# A helical minibinder against a MarR family regulator

The starting design is an 83-residue minibinder that lays its first helix across a MarR family transcriptional regulator from Bacteroidia, with its second helix supplying a few more contacts. All structures and binding effects described here, however reasonable they look, come from computation and have not been measured.

Target sequence: MHTTEILIQLRQIMRSINHESKRIEKDYGVSIPQVLCLKYLKESPQFQTSQNDLRLFLKLTSSTMNGIIERLEKKGLIARLPKMGDKRKVMLSLTSKGDKLISSLPPLLEDRLARNLENLDQEKITEIKSNLDFLSKLMG

Starting binder sequence: HPSPEERYISDKIMFGLQVFLYMSELRLLKREYKKTGDPKVLKLIIEVLKDLLQLIADFAAKYGEKDKAAVEAALAQVVEFLQ

The predicted pose of the binder on its target:
């Protein structure tokens, strides 16, 4: 059935991503949410976005996102921009160190995601496409 | 507009992704805590773990009878992490 096929393919995608994430965490000293923040910034205009945009993108709590952002800043992978106007808006920028880290990540993530997405049954996935786009960006 | 089954599939995919992201952060923090012994890192572990457990509880409240296996799999990851 389409639901079963979708769930089987998702499980295979998640197993592949989970294996790669543990390797990235060990070899590069970053978590997958941290990698996703860096990639989101790389694709953002002027390599800049708000902390709230990152939170909404990752769908994590504000407290967890605050901790992630603080640790990325401490590692020099992102920088906080001087506040202009709206004091509630925390603007973040990707550093050259953060950009180099993204560029050093293994290309095997892209190959695995592309193969698994090609096998996924798309007929019953309408709202799920945004979740798969999220996975694609993770692997891309 | 999505059917209840489509909504469940979407919620389950998002649940799996969020558990995965929380666990990736927890593993990194645990490695850093083992290296440094920094009580600030331990506090962060506790905060992220609380958020993950709340996520699991919310999913279980909505789908725990329909998908007991997904709830149990997520909890097993937490138990293994605590070892």
């Amino acid at each position: 059935m389409h639901t079963t096929e979708i769930l089987i393919q998702l499980r295979q995608i998640m197993r592949s991503i989970n294996h790669e994430s543990k390797r990235i965490e060990k070899d590069y000293g970053v978590s997958i949410p941290q990698v996703l923040c860096l990639k989101y910034l790389k694709e953002s205009p002027q390599f800049q976005t708000s902390q709230n945009d990152l939170r909404l993108f990752l769908k994590l709590t504000s407290s967890t996102m605050n901790g992630i952002i603080e640790r990325l800043e401490k590692k020099g992978l992102i920088a906080r921009l001087p506040k202009m106007g709206d004091k509630r808006k925390v603007m973040l920028s990707l550093t050259s160190k953060g950009d180099k880290l993204i560029s050093s990540l293994p290309p095997l993530l892209e190959d695995r995601l592309a193969r698994n997405l090609e096998n996924l049954d798309q007929e019953k996935i309408t709202e799920i496409k945004s979740n798969l786009d999220f996975l694609s960006k993770l692997m891309g | 507009h999505p059917s209840p089954e489509e909504r469940y599939i979407s919620d389950k995919i998002m649940f799996g992704l969020q558990v995965f992201l929380y666990m990736s952060e927890l593993r990194l923090l645990k490695r850093e805590y083992k290296k440094t012994g920094d009580p600030k890192v331990l506090k962060l572990i506790i905060e992220v773990l609380k958020d993950l457990l709340q996520l699991i509880a919310d999913f279980a409240a909505k789908y725990g009878e329909k998908d007991k296996a997904a709830v149990e799999a997520a909890l097993a990851q937490v138990v293994e992490f605590l070892q």

Early in helix 1, the binder's Ile9, Ile13 and Leu17 lie against helices from both ends of the target chain. Midway along, binder Phe20 nestles among target Met14, Ile17, Asn18, Ser21 and Ile32. Further on, binder residues 24 to 28 meet the region around the target's Gly29–Ile32 loop, and binder Glu32 pairs with target Arg71 and Lys75. From helix 2, binder Asp51 hydrogen bonds to target Thr61 and Thr64.

Each trial alters the template, meaning the best design so far, and is compared with it. All changes are to the binder.

## The two ends of helix 1

With E5K and Q18M, the binder in trial 1 is predicted to grip the target better. Binder Glu5 only grazes target Thr3, and Lys5 makes no lasting contact in this model. At position 18, the glutamine's hydrogen bond to the backbone of target Lys59 gives way to methionine resting against that residue. A flexible nonpolar side chain may suit the hydrocarbon stem of a lysine, but the gain cannot be assigned to either change alone. Both enter the template.

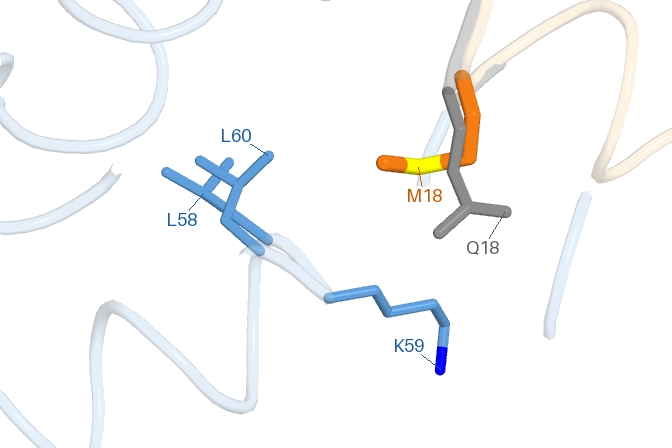
Q18M beside target Leu58, Lys59 and Leu60, with the old side chain gray, the new one orange and target residues blue, as in all the close-ups. In every panel, a dashed line is a polar contact in that particular model; some don't hold up in repeat predictions, and the text doesn't count them.

Trial 2 carries E32V and falls far short of the template in predicted binding. Binder Glu32 forms a salt bridge with target Arg71, whereas the valine variant cannot be placed reliably on the target. Valine is short and uncharged, so loss of the bridge is a likely cause.

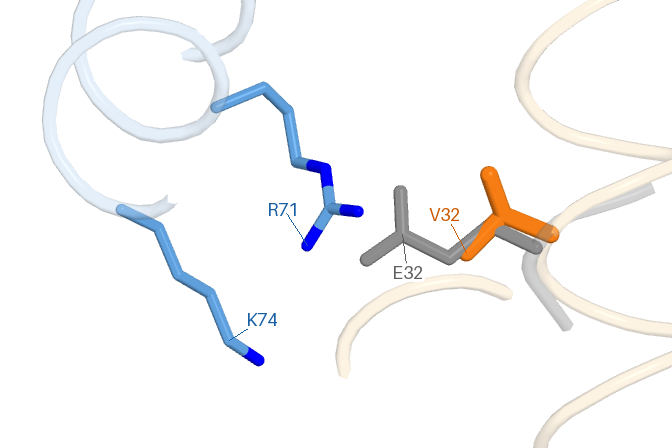
E32V near target Arg71 and Lys74.

As far as predicted binding goes, R27W with V41D, in trial 3, is strongly detrimental. Binder Arg27 hydrogen bonds to target Ser21 and forms a salt bridge with target Glu25, despite lying near the like charge of target Lys22. Binder Val41, on helix 2, just brushes target Arg71. No dependable pose emerges for the variant. Tryptophan cannot replace the salt bridge, and aspartate may disturb helix 2, so either could be responsible.

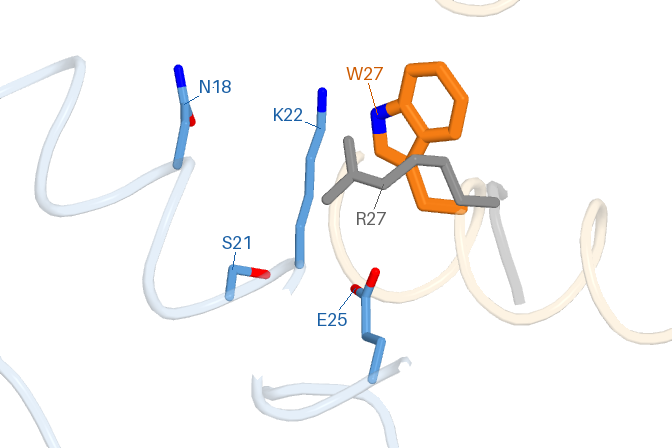
R27W near target Asn18, Ser21, Lys22 and Glu25.

In the presence of E6Y, in trial 4, predicted binding appears essentially unaffected. Binder Glu6 has no stable partner on the target. The tyrosine reaches target Lys124, while a hydrogen bond from binder Glu47 to target Ser63 disappears. A contact at this edge seems to be worth little, and the template stays as it is.

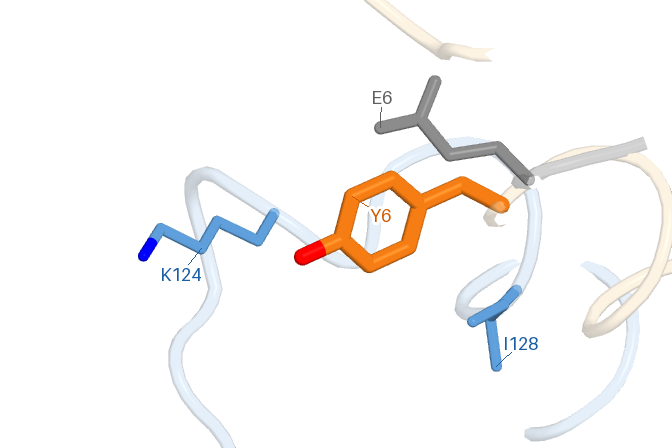
E6Y near target Lys124 and Ile128.

## Along helix 1 and its neighbors

With M18E and V48M, the binder in trial 5 is predicted to grip far worse. Binder Met18 lies against target Lys59, but the glutamate scarcely meets it and forms no salt bridge. On helix 2, Met48 presses on target Thr64, which valine only skimmed, and binder Leu44 loses target Arg71. Lost packing at 18 or crowding at 48 could each explain the result.

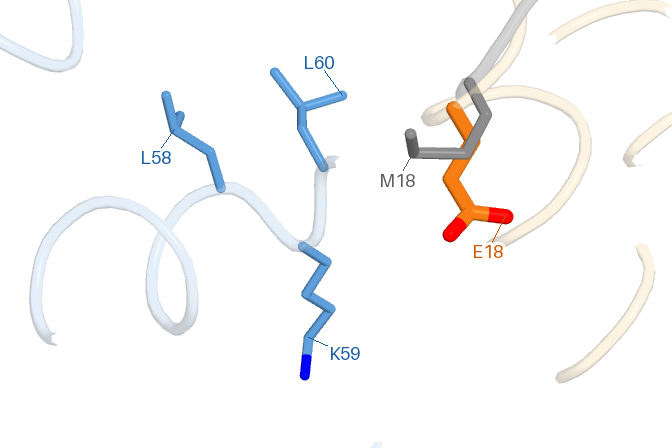
M18E beside target Leu58, Lys59 and Leu60.

Trial 6, carrying L17K, roughly matches the template in predicted binding. Binder Leu17 touches target Leu135, while lysine finds no regular partner. The pose shifts, bringing binder Tyr22 against target Thr64 and letting binder Glu25 hydrogen bond to target Gln34, among other adjustments that may offset the loss. The change is not kept.

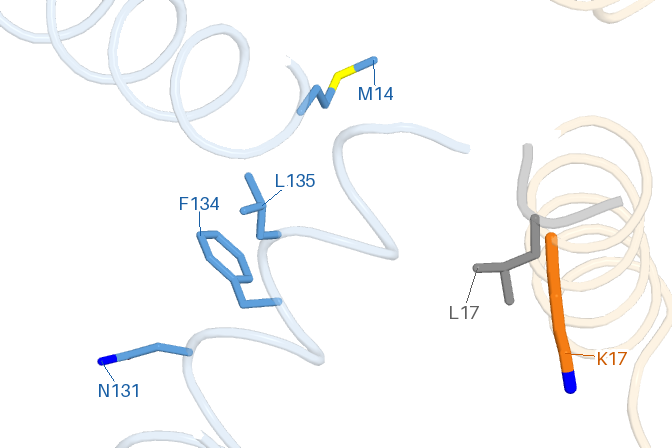
L17K near target Met14, Asn131, Phe134 and Leu135.

For predicted binding, S24A with E25Q, in trial 7, is highly detrimental. Binder Ser24 hydrogen bonds to target Glu25 and the backbone of target Ile32. The binder's own Glu25 hydrogen bonds to target Ser31 and lies against target Ile68. The variant has no trustworthy placement. Alanine removes a hydroxyl and glutamine removes a charge, which suggests that this polar network matters without showing which part matters more.

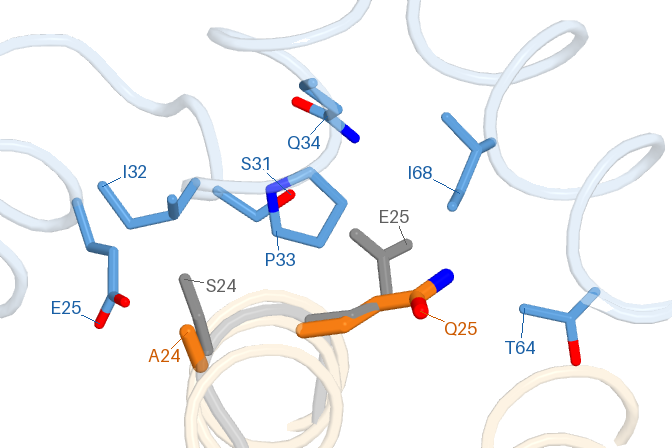
S24A and E25Q, laid onto the template's pose, near target Glu25, Ser31, Ile32 and Ile68.

In the presence of L17G and M18Q, in trial 8, modelled binding appears little altered. Glycine gives up the contact with target Leu135, and glutamine recovers its hydrogen bond to the backbone of target Lys59. The pose again shifts, and binder Tyr22 gains contacts with target Thr61 and Thr64. Together with trial 6, this suggests that the leucine at 17 is dispensable. The template is retained.

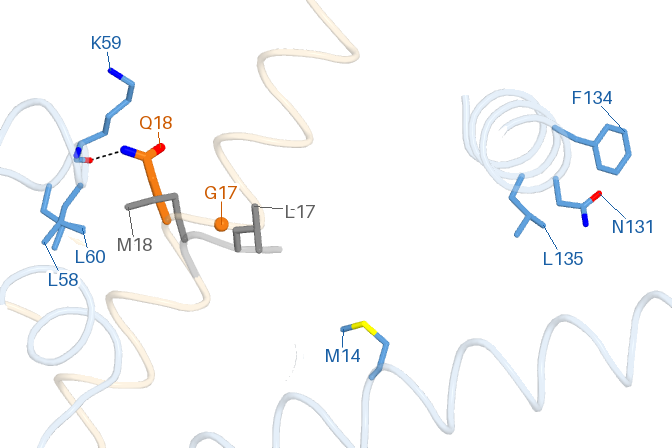
L17G and M18Q near target Met14, Lys59, Phe134 and Leu135.

With I13M and L29V, the binder in trial 9 is expected to hold the target far less well. Binder Ile13 has only a glancing contact with target Asn131, and methionine has no consistent one. Position 29 grazes target Arg71 as either leucine or valine. The pose moves and binder Leu21 loses target Ile32, but these small differences do not explain so large a drop.

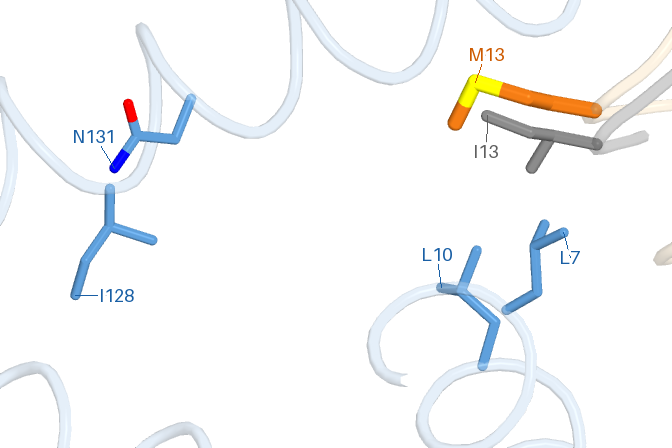
I13M near target Leu7, Leu10, Ile128 and Asn131.

## The face toward target Ser31 and Arg71

Trial 10, carrying E25Y and E32D, greatly underperforms the template in predicted binding. The two binder glutamates serve target Ser31 and Arg71 respectively, and without them the pose is uncertain. Tyrosine may be too bulky for the site beside Ser31, while aspartate keeps its charge but may not reach Arg71. The two effects cannot be separated.

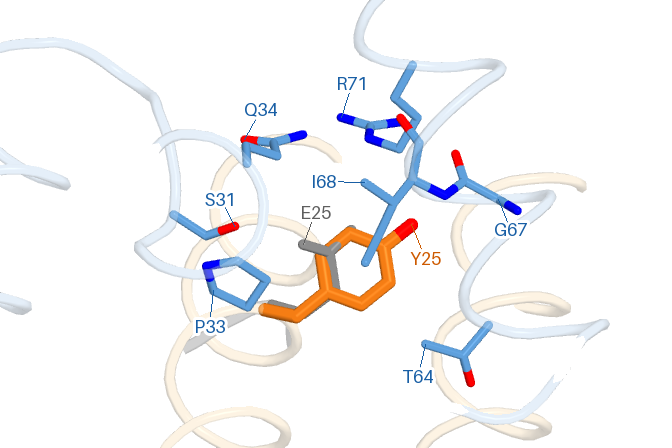
E25Y near target Ser31, Pro33, Gln34, Ile68 and Arg71.

E32T, in trial 11, is predicted to be severely detrimental to binding. Threonine is polar but cannot form the salt bridge with target Arg71, and the model settles on no clear pose. Valine and threonine have now each been tried alone, and their shared outcome points to a need for glutamate's charge, its reach, or both.

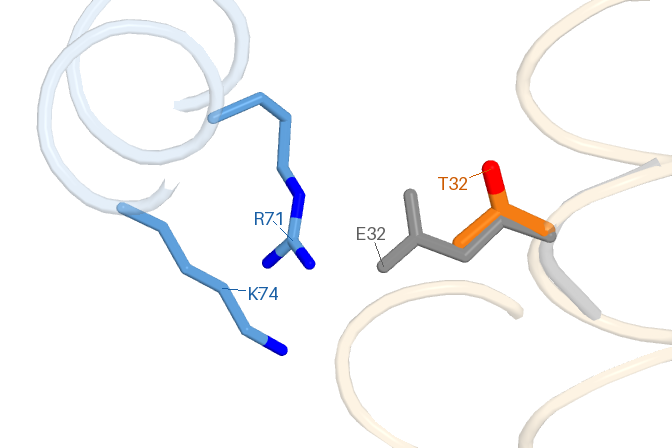
E32T, laid onto the template's pose, near target Arg71 and Lys74.

## The middle of helix 1

In the presence of L21Y, in trial 12, predicted binding appears diminished. Binder Leu21 sits against target Ile32 and Pro33. Tyrosine keeps both and adds target Leu36, although the bond from binder Glu47 to target Ser63 is lost. More contact need not mean a better fit: a rigid ring with a hydroxyl may suit this nonpolar patch less well than leucine.

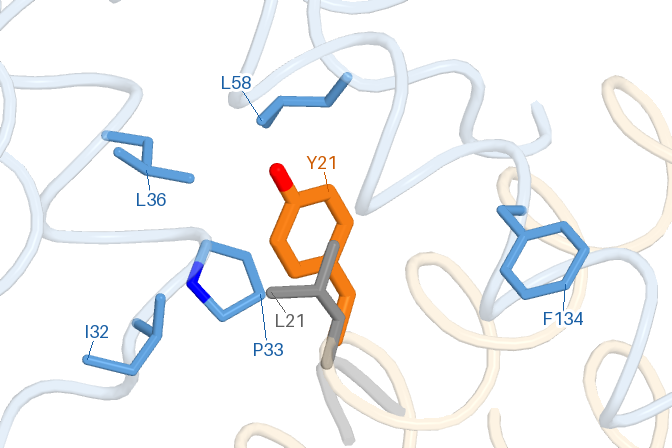
L21Y near target Ile32, Pro33, Leu36, Leu58 and Phe134.

With E6R and M14D, the binder in trial 13 is predicted to grip worse. Position 6 stays clear of the target as either residue. Binder Met14 leans on target Lys59, whereas aspartate forms a salt bridge with it, and the pose shifts. An exposed ion pair may not repay the lost nonpolar contact, though the arginine could also contribute.

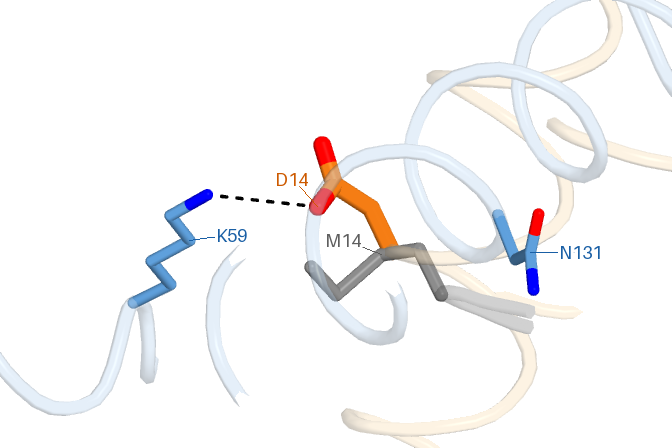
M14D near target Lys59 and Asn131.

## The target's loops and helix 2

Trial 14 carries L28Y and D51I, and trails the template by a wide margin in predicted binding. Binder Leu28 covers target Gly29, Val30 and Ser31, while binder Asp51 hydrogen bonds to target Thr61 and Thr64. The variant yields no reliable pose. Isoleucine cannot make those bonds and tyrosine needs more room, so this trial alone leaves the cause open.

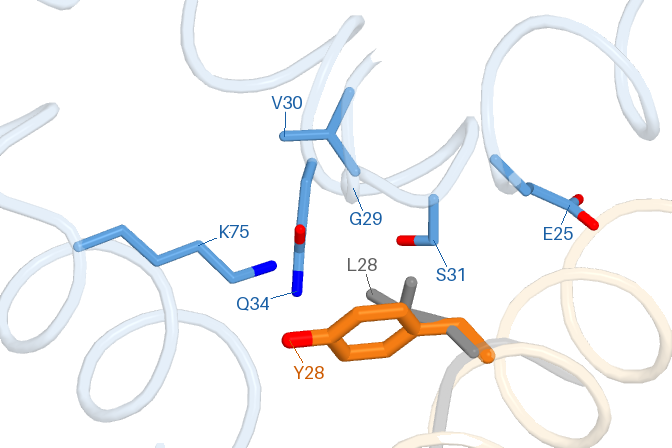
L28Y, laid onto the template's pose, near target Gly29, Val30, Ser31, Gln34 and Lys75.

As far as computed binding goes, Y22R with E32R, in trial 15, is very damaging. Binder Tyr22 rests on target Leu60, and binder Glu32 pairs with target Arg71. With two arginines, no convincing placement is found. Setting a positive charge opposite Arg71 could be enough to explain this, so little can be concluded about position 22.

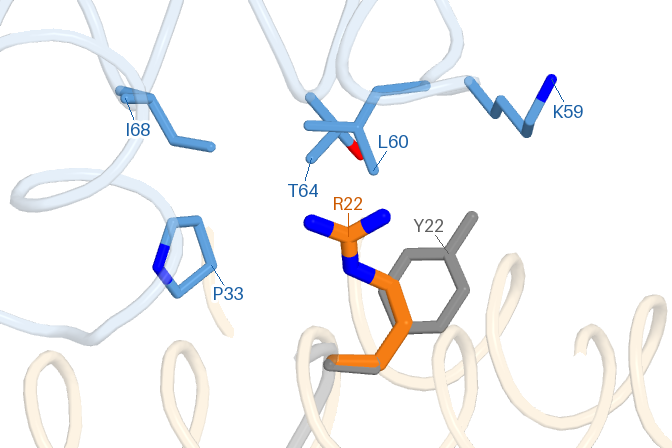
Y22R, laid onto the template's pose, near target Pro33, Lys59, Leu60, Thr64 and Ile68.

In the presence of L28Y alone, in trial 16, predicted binding appears enhanced. Tyrosine keeps the leucine's contacts with target Gly29, Val30 and Ser31 and extends to target Gln34, Arg71 and Lys75. Binder Leu29 also settles against Arg71. An aromatic ring can lie along the long side chains of arginine and lysine, which plausibly explains the gain. L28Y joins the template, and D51I becomes the likely cause of the loss in trial 14.

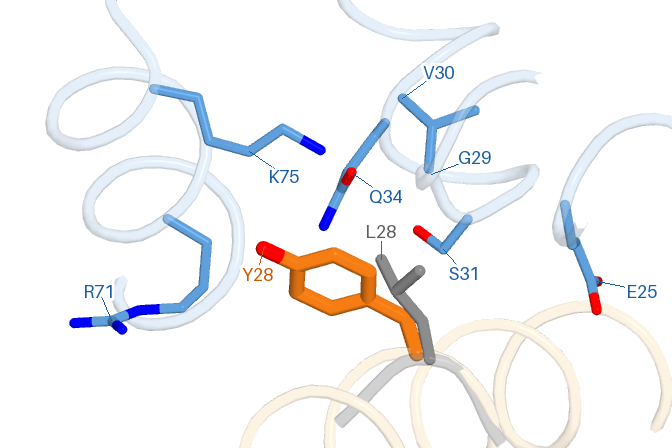
L28Y among target Gly29, Val30, Ser31, Gln34, Arg71 and Lys75.

With L44H and D51F, the binder in trial 17 is predicted to grip far worse than the new template. Binder Leu44 lies against target Arg71, which histidine hardly reaches. Phenylalanine still touches target Thr61 but loses the aspartate's hydrogen bonds. Arg71 also switches its salt bridge from binder Glu32 to binder Glu25. The missing bonds fit the outcome, although histidine may share the blame.

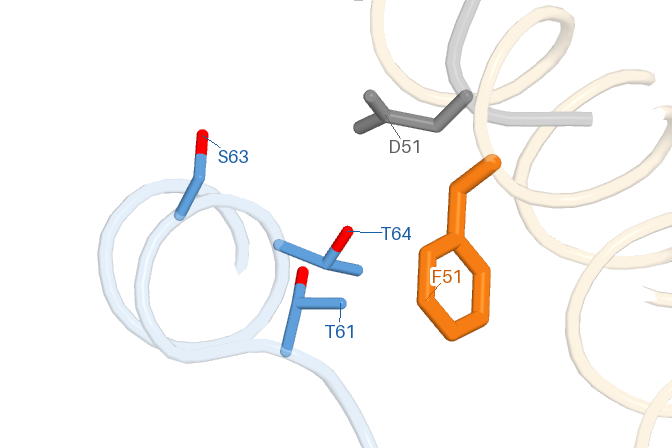
D51F near target Thr61, Ser63 and Thr64.

## The flanks of the interface

Trial 18 returns to E6Y, which is about level with the current template in predicted binding. This time neither glutamate nor tyrosine holds a contact with the target, supporting the view that position 6 is peripheral. The change is not adopted.

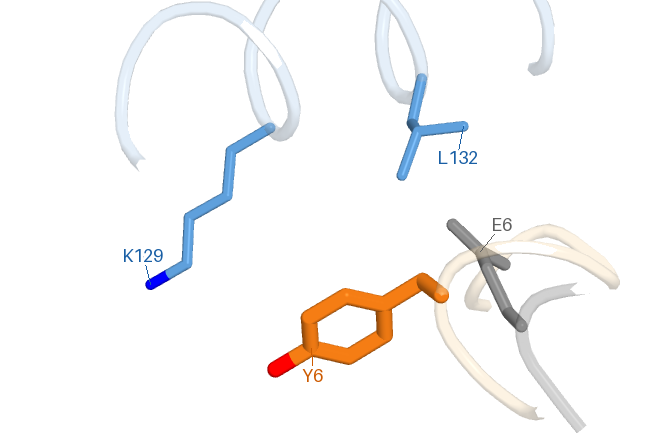
E6Y near target Lys129 and Leu132.

For predicted binding, D51K, in trial 19, is strongly detrimental. Binder Asp51 can accept hydrogen bonds from target Thr61 and Thr64, whereas the longer, positively charged lysine side chain cannot, and the variant lacks a credible pose. Isoleucine, phenylalanine and lysine all lack that accepting ability, and this single change gives the clearest evidence that the aspartate matters.

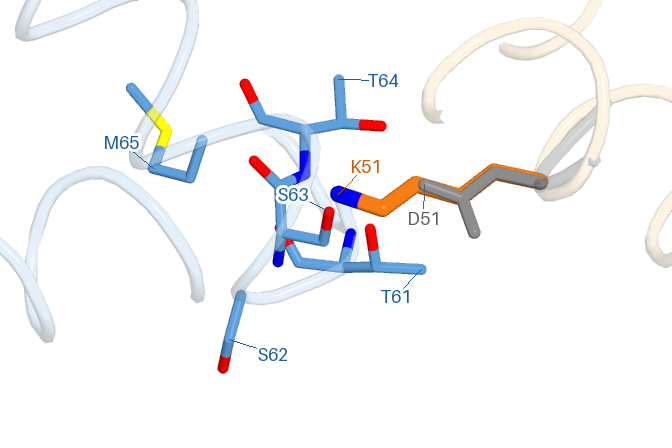
D51K, laid onto the template's pose, near target Thr61, Ser62, Ser63 and Thr64.

## The resulting complex

The best design is that of trial 16, which combines E5K, Q18M and L28Y. It is predicted to bind better than the starting design, with a confidently modelled interface. In the final model, binder Lys5 does hydrogen bond to target Thr3, and binder Lys40 pairs with target Glu70.

Final binder sequence: HPSPKERYISDKIMFGLMVFLYMSELRYLKREYKKTGDPKVLKLIIEVLKDLLQLIADFAAKYGEKDKAAVEAALAQVVEFLQ

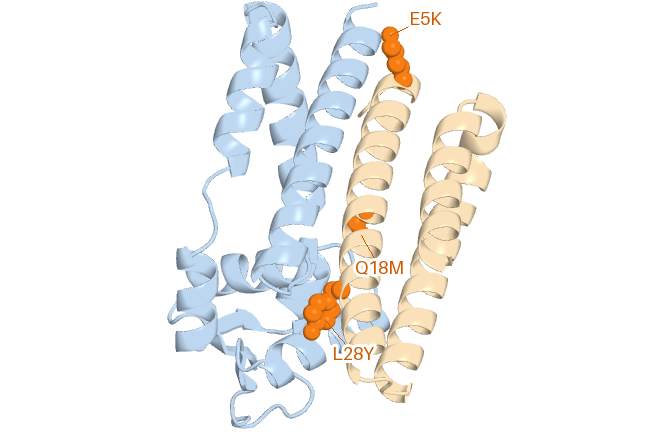
The final complex, with the target pale blue, the binder pale orange and the side chains that differ from the start as orange spheres.

The predictions favor a binder with two acidic anchors: glutamate at 32 for target Arg71, and aspartate at 51 for target Thr61 and Thr64. Between them, they favor tyrosine at 28, spanning the target's Gly29–Ser31 stretch and its neighboring basic residues, and leucine over tyrosine at 21. Evidence from paired changes also supports keeping the binder's polar Ser24, Glu25 and Arg27, and its methionines at 14 and 18 beside target Lys59. Binder Phe20 is central in the models but untested, while positions 6 and 17 appear tolerant.

The changes to avoid, according to these predictions, are those that remove or reverse either anchor's charge or disturb the polar network near target Ser31. Acids placed beside target Lys59 have shown no advantage, and added bulk is favored only where, as at position 28, the target offers a suitable surface to receive it.